The target is the bacterial ribosomal RNA large subunit methyltransferase H.

Target sequence: MKFTFLFVDKTHAKIWQATEAEYLERLSHFVKYEIKIIPPIKNKTPHECIRLESKKLIEHLNKSNNYIVILDKSGKTPSSEEMAAKLELWQSQSKNITFVIGGTFGLSKESVQKANFVWSLSNLTFTHEMVRTIMFEQLYRAFTIIKDLPYHY

Starting nanobody, numbered sequentially along the chain: QVQLQESGGGLVQAGGSLRLSCAASGSVLYPLRSGWYRQAPGKQRELLASISYTGSATYADSVKDRFTISRDNAKNTVYLQINSLKPEDTAVYYCNSLLTIENAPGGDYWGQGTQVTVSS

In silico complex, binder last:
Amino acid sequence: MKFTFLFVDKTHAKIWQATEAEYLERLSHFVKYEIKIIPPIKNKTPHECIRLESKKLIEHLNKSNNYIVILDKSGKTPSSEEMAAKLELWQSQSKNITFVIGGTFGLSKESVQKANFVWSLSNLTFTHEMVRTIMFEQLYRAFTIIKDLPYHY
Amino acid sequence: QVQLQESGGGLVQAGGSLRLSCAASGSVLYPLRSGWYRQAPGKQRELLASISYTGSATYADSVKDRFTISRDNAKNTVYLQINSLKPEDTAVYYCNSLLTIENAPGGDYWGQGTQVTVSS
């Protein structure tokens, strides 16, 4: 099992860079991963940014047979235990997984429809940089549940 | 083309000091945990110091009072200040970094090494 993290834009805020680095280091003990960055569309309306960024995302998704998990508020909101059970099932099926997080303006409906699973972290709205750190922490937490390590209580 | 390059080695008299540098080049997103190692001829490579992205450092007992690891994440560079050098510190010094790379697989990278020679 290998993870691909497909993001629109890099993380710019130093606080979120530091928290990403913390959980990426922890994740590296459980899974091989790579990060793919789609450059953001600049100097256009939010609607045009979403459309053009989503077109680039779909092009990347079409290039692989990976299982597609898209982070979007419209998705299911599993508990930490339910997320661990999903991850364990995907591991048993030898899936390679692409996790997608959109840019500042979010994702088109067309992009979200490419998902095999749409993952909502909560009913709240978060910045895209904060979503990255939370996702990495939740993936790490899921591995600690699967392996019965002293992290999740 | 991601590379780690060590520099700052050389010949120094016993009691002297050197500052070693390890610079990561290429499309590096994060130089995560990084470390300094050394290998003397006929010996196994030993870990001297390691440092997290946020600056938390650990040291081998043999060098704890003489060596200081630090980092500058804006330059993707890790440093080792090596003080009070002894002839037994003579070795090739290597840096290792766990790198997260833009649009490429990450992992552990090693530099080519820099020679430190301490004369009596």

All structures here are predicted, and every effect comes from comparing computed interface scores rather than from measurement.

The variant L32I/L98S/A104P is predicted to bind far more weakly than the starting design. In the starting nanobody, Leu32 of CDR1 rests against the target's helical residues Ala21, Leu24 and Glu25, while Leu98 and Ala104 of CDR3 only graze the surface. The variant yields no reliable pose, so the loss cannot be traced to one replacement.

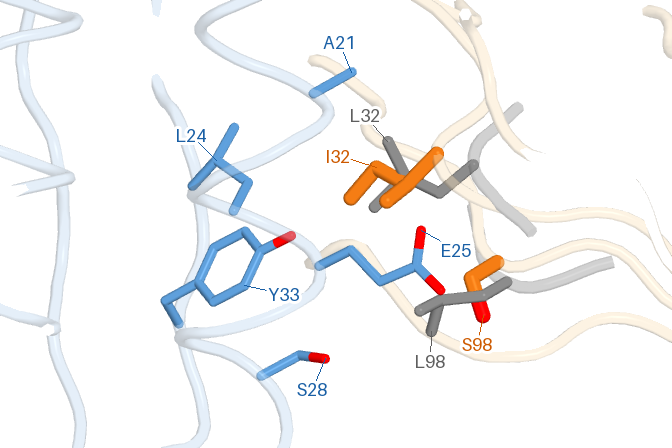
L32I and L98S near target Ala21, Leu24, Glu25 and Ser28, with old side chains gray, new ones orange and target residues blue. The close-ups each come from a single predicted structure, whose polar contacts are dashed; some don't hold up in repeat predictions, and the text doesn't count them.

T54V/E102I/G106V is superior by the score and becomes the current lead. In CDR3, Val106 packs against target Tyr33 and forms a backbone-to-backbone hydrogen bond with it, where glycine hardly touched. Ile102 gives up the glutamate's salt bridge to target Lys10 but stays against Ile37, and binder Asn103 loses a hydrogen bond to that residue's backbone. Val54 in CDR2 remains marginal. Valine favors extended backbones, so better pairing with the target's strand may outweigh the lost polar contacts.

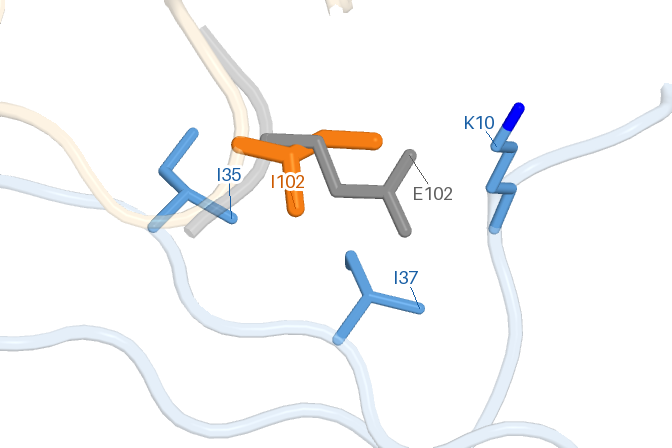
E102I beside target Lys10, Ile35 and Ile37.

Y30T/L32F/R33Y/I102M is expected to hurt badly. In the current lead, Tyr30 lies on target Gln17, Glu20 and Leu24 and hydrogen-bonds to Glu20, while binder Arg33 forms a salt bridge with target Glu25. The variant cannot be placed with confidence. Changing three helix-facing CDR1 residues together plausibly removes too much support.

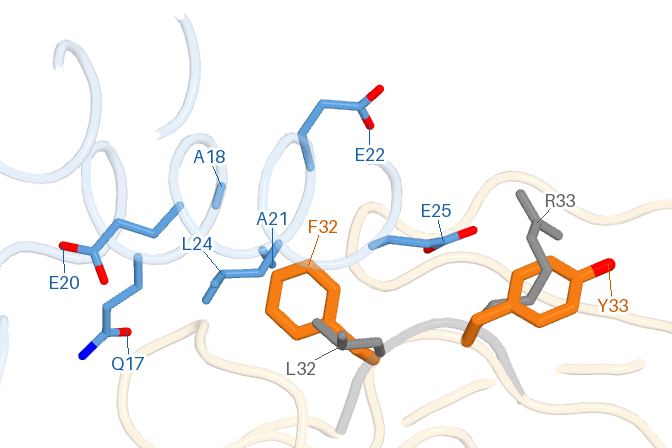
L32F and R33Y, laid onto the earlier design's pose, near target Ala21, Leu24 and Glu25.

With L29M/R33D/N103E/A104L, the nanobody is predicted to bind more weakly. Its Asp33 keeps a backbone hydrogen bond to target Glu25, but puts a negative charge where arginine offered a complementary positive one. Met29 retains target Ile35 and loses Lys10, while Glu103 adds packing on target Lys36 and Leu104 stays peripheral. Charge repulsion is a likely cause, though it is not tested alone.

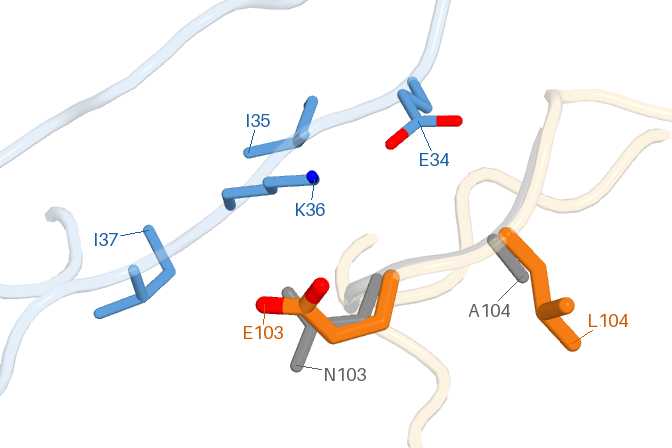
N103E and A104L along target Glu34, Ile35, Lys36 and Ile37.

V28I/S56R/A104S scores about level with the current lead. Arg56 in CDR2 gains a salt bridge to target Glu22, and Val54 settles against target Ala18, but binder Arg33 loses its backbone hydrogen bond to Glu25. Ile28 and Ser104 contribute little contact. An exposed salt bridge competes with water, which may explain why it brings no net gain.

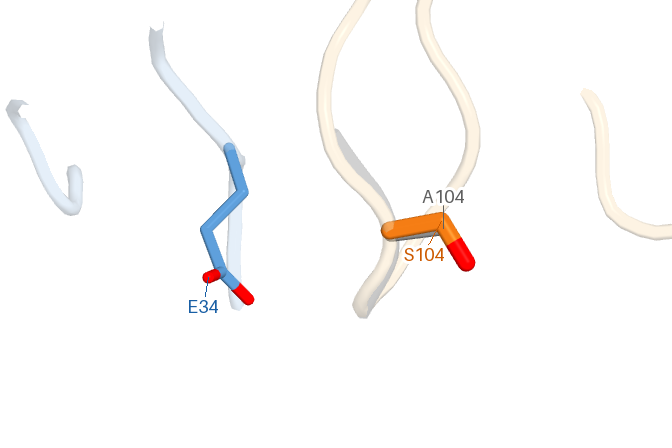
A104S next to target Glu34.

S56R/I101V likewise leaves predicted binding essentially unchanged. The bridge from Arg56 to target Glu22 reappears, again with the loss of binder Arg33's backbone hydrogen bond. Val101 in CDR3 only brushes target Ile35, as isoleucine did. Neither variant carrying this bridge is taken forward.

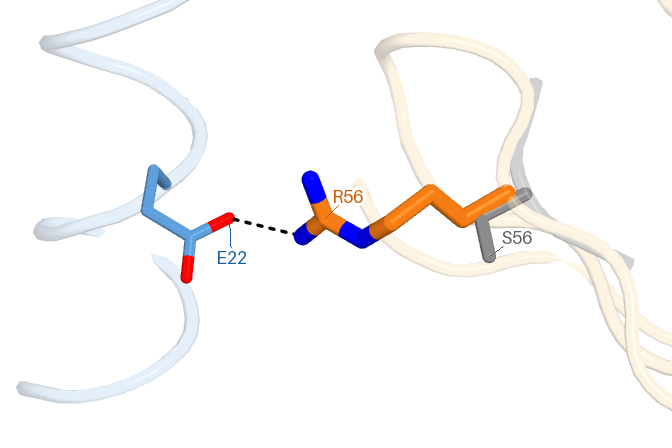
S56R and target Glu22.

Y30W/L32I/I102V is far inferior by the score, and no dependable pose emerges. Tryptophan lacks the hydroxyl that Tyr30 can offer target Glu20, and isoleucine branches closer to the backbone than Leu32. Either could spoil the fit to the helix, although shortening Ile102 against target Ile37 may also contribute.

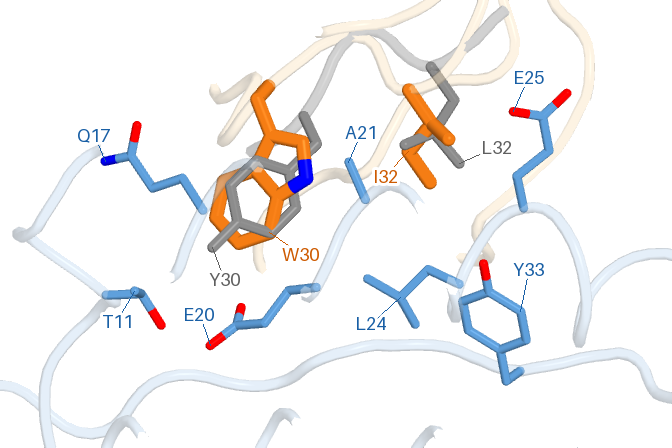
Y30W and L32I near target Gln17, Glu20, Ala21, Leu24 and Glu25.

P31V/N103S is expected to help, and takes over as the current lead. Neither proline nor valine at CDR1 position 31 makes steady contact, and Ser103 preserves the backbone hydrogen bond that asparagine made with target Ile35. The contacts do not explain the gain; a change in loop conformation or flexibility is one possibility.

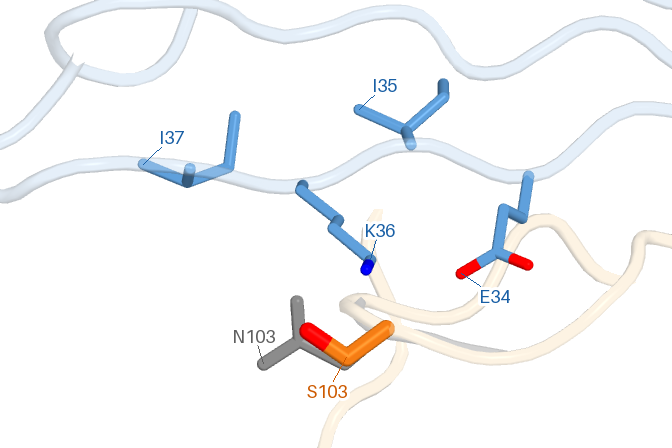
N103S along target Glu34, Ile35, Lys36 and Ile37.

L32Y/L98R/A104Q/P105K is predicted to bind much more weakly. This happens despite new hydrogen bonds from binder Tyr32 and Thr100 to target Tyr33, and from Arg98 to target Ser28. Arg98 loses the leucine's packing on target Glu25, and Lys105 brings a positive charge close to target Lys2, while Gln104 stays at the edge. Repulsion and the cost of burying polar groups could outweigh the added bonds.

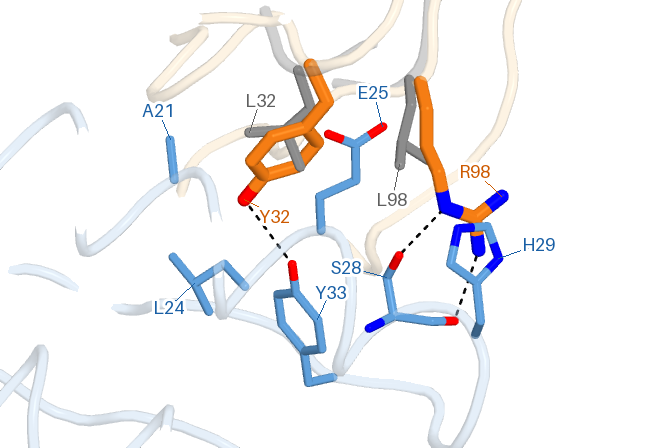
L32Y and L98R near target Leu24, Glu25, Ser28, His29 and Tyr33.

L98S/P105I/V106L also falls far below the current lead by the score. Ser98 no longer reaches target Glu25. Ile105 packs on target Lys2 and Tyr33, and Leu106 keeps the backbone pairing with Tyr33 while adding Ser28. Elsewhere, however, binder Leu32 loses target Leu24 and Ile102 loses target Ile37. These local changes seem to loosen hydrophobic packing across the site.

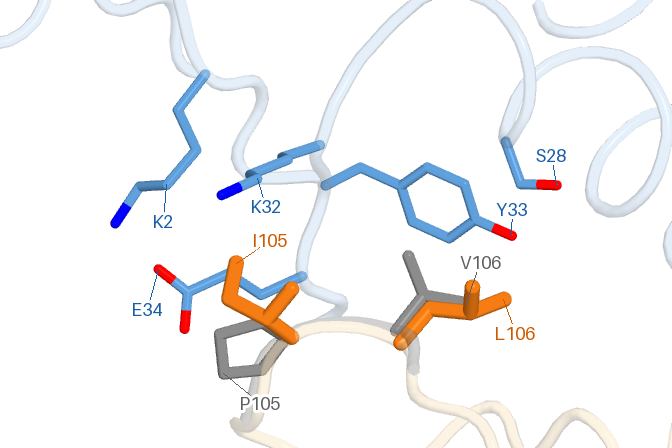
V106L and P105I near target Lys2, Ser28, Lys32, Tyr33 and Glu34.

S56R/T100V/P105L/D108H is predicted to bind more tightly, making it the current lead. Val100 packs on target Ile35, whereas threonine leaned on target Tyr33. Leu105 covers target Lys2, Lys32 and Tyr33, which proline scarcely reached. Arg56 and His108 have no steady contacts, and binder Arg33 loses its backbone hydrogen bond. Greater nonpolar contact between CDR3 and the strands may account for the gain, but no replacement is isolated.

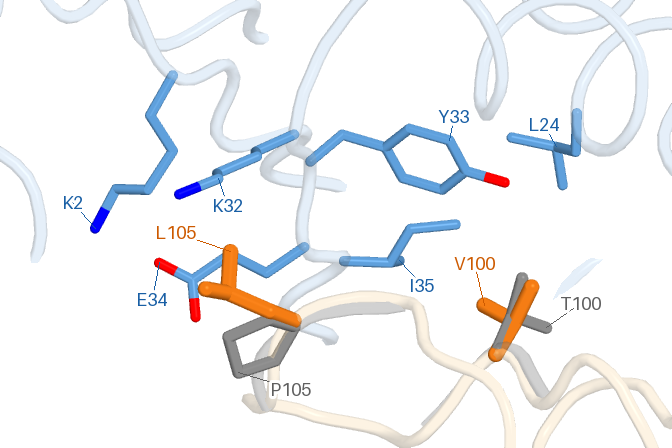
P105L and T100V near target Lys2, Lys32, Tyr33 and Ile35.

A104H/L105I makes no appreciable difference to the score. Ile105 keeps target Lys2 and Lys32 but lets go of Tyr33, and His104 skims the strand just as alanine did. Both positions appear tolerant. That suggests L98S or V106L, rather than isoleucine at 105, drove the earlier drop.

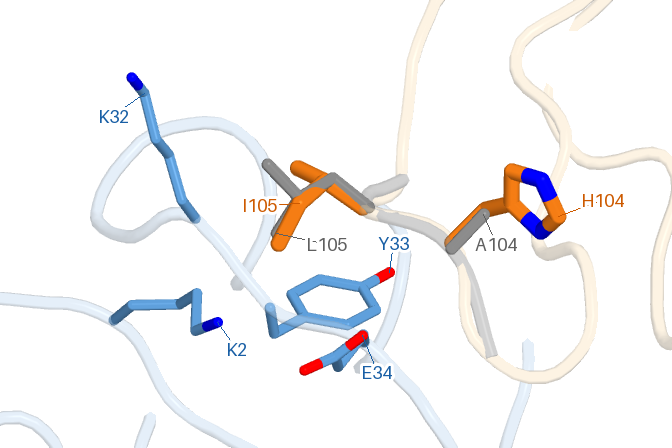
L105I and A104H beside target Lys2, Lys32, Tyr33 and Glu34.

For A104S/L105P, predicted binding again holds steady. Restoring proline gives up the leucine's packing on target Lys2, Lys32 and Tyr33, and Ser104 adds nothing evident. That packing therefore seems dispensable, which points to the other replacements introduced with Leu105, perhaps T100V, as the source of their shared gain.

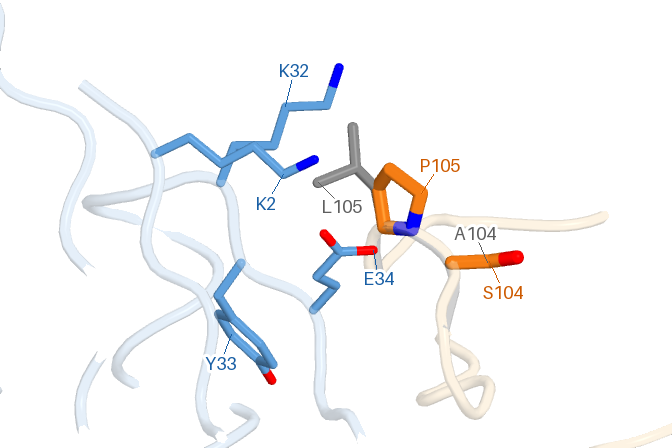
L105P and A104S beside target Lys2, Lys32, Tyr33 and Glu34.

T58D/A104S/L105P is neither superior nor inferior by the score. It adds one CDR2 replacement to the previous pair, at a position where neither threonine nor aspartate holds a target contact. Pro105 again touches only lightly, and binder Val106 loses its contact with target Ser28 at no apparent cost.

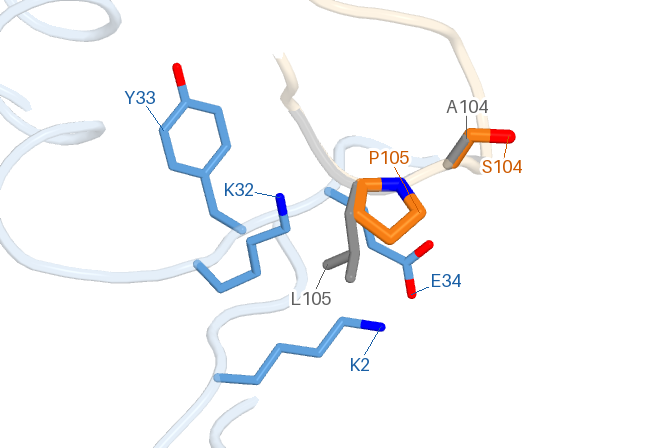
L105P and A104S in this variant, with target Lys2, Lys32, Tyr33 and Glu34.

L32M/R56K/L98N/I101Y is expected to hurt. Met32 touches the same helical residues as leucine, and Asn98 hydrogen-bonds to target Glu25 and Ser28, while Lys56 and Tyr101 make little or no contact. Binder Arg33 regains its backbone hydrogen bond but loses both its salt bridge and its packing with Glu25, and Leu105 slips off target Lys32. The new hydrogen bonds apparently do not make up for these losses.

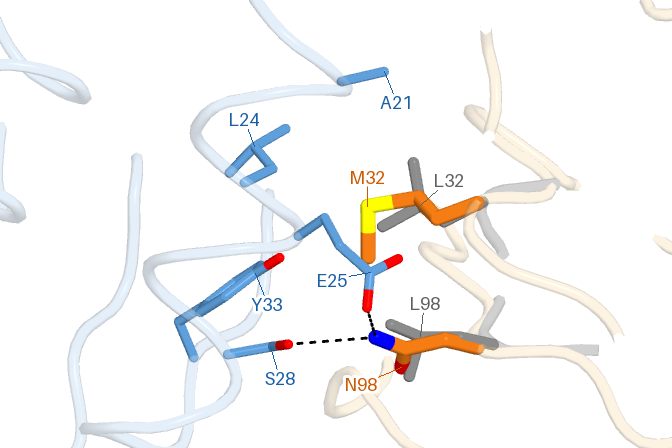
L32M and L98N near target Ala21, Leu24, Glu25 and Ser28.

L29M/L32F/S103H is predicted to weaken binding greatly. Phe32 still meets target Ala21, Leu24 and Glu25, but binder Arg33 loses its salt bridge to Glu25 and Tyr53 of CDR2 leaves target Ala18. Met29 again loses target Lys10, while His103 keeps its backbone bond and adds target Lys36. The bulky ring at binder position 32 may shift the loops on the helix, although the other replacements could share the blame.

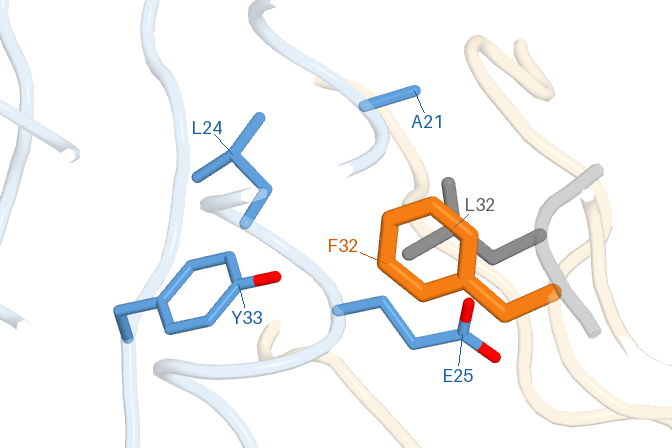
L32F among target Ala21, Leu24, Glu25 and Tyr33.

The best design overall carries T54V/E102I/G106V, P31V/N103S and S56R/T100V/P105L/D108H. It is predicted to bind far more tightly than the start, with a confidently modelled interface.

Final sequence: QVQLQESGGGLVQAGGSLRLSCAASGSVLYVLRSGWYRQAPGKQRELLASISYVGRATYADSVKDRFTISRDNAKNTVYLQINSLKPEDTAVYYCNSLLVIISALVGHYWGQGTQVTVSS

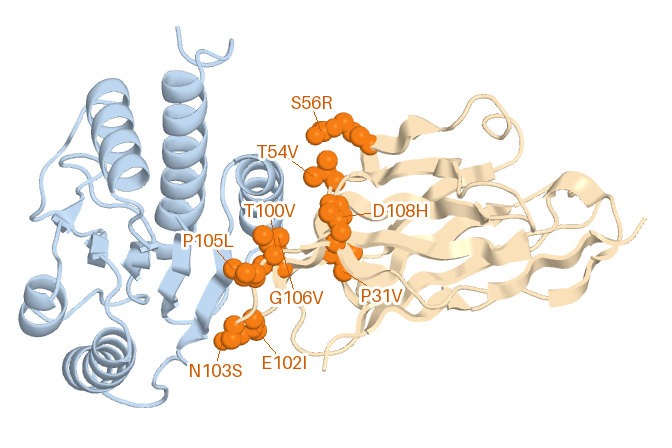
The final complex, with the target pale blue, the nanobody pale orange and side chains that differ from the start as orange spheres.

The predictions favor a binder that grips both the target's helix and the neighboring strand. On the helix, they favor keeping binder Tyr30 against target Gln17, Glu20 and Leu24, Tyr53 over Ala18 and Ala21, and a positive Arg33 opposite Glu25. Leucine is preferred at binder positions 29, 32 and 98: every variant that replaces one scores lower, though always alongside other changes.

Along the strand, the predictions favor aliphatic CDR3 side chains, with Val100 on target Ile35, Ile102 on Ile37 and Val106 on Tyr33, plus backbone hydrogen bonds from Ser103 to Ile35 and from Val106 to Tyr33. Binder positions 56, 58, 104 and 105 appear more forgiving. The changes to avoid, by these predictions, are aromatic or beta-branched residues at binder position 32, polar residues at 98, a negative charge facing target Glu25 and a positive one beside target Lys2. Extra hydrogen bonds or salt bridges alone are not expected to ensure tighter binding.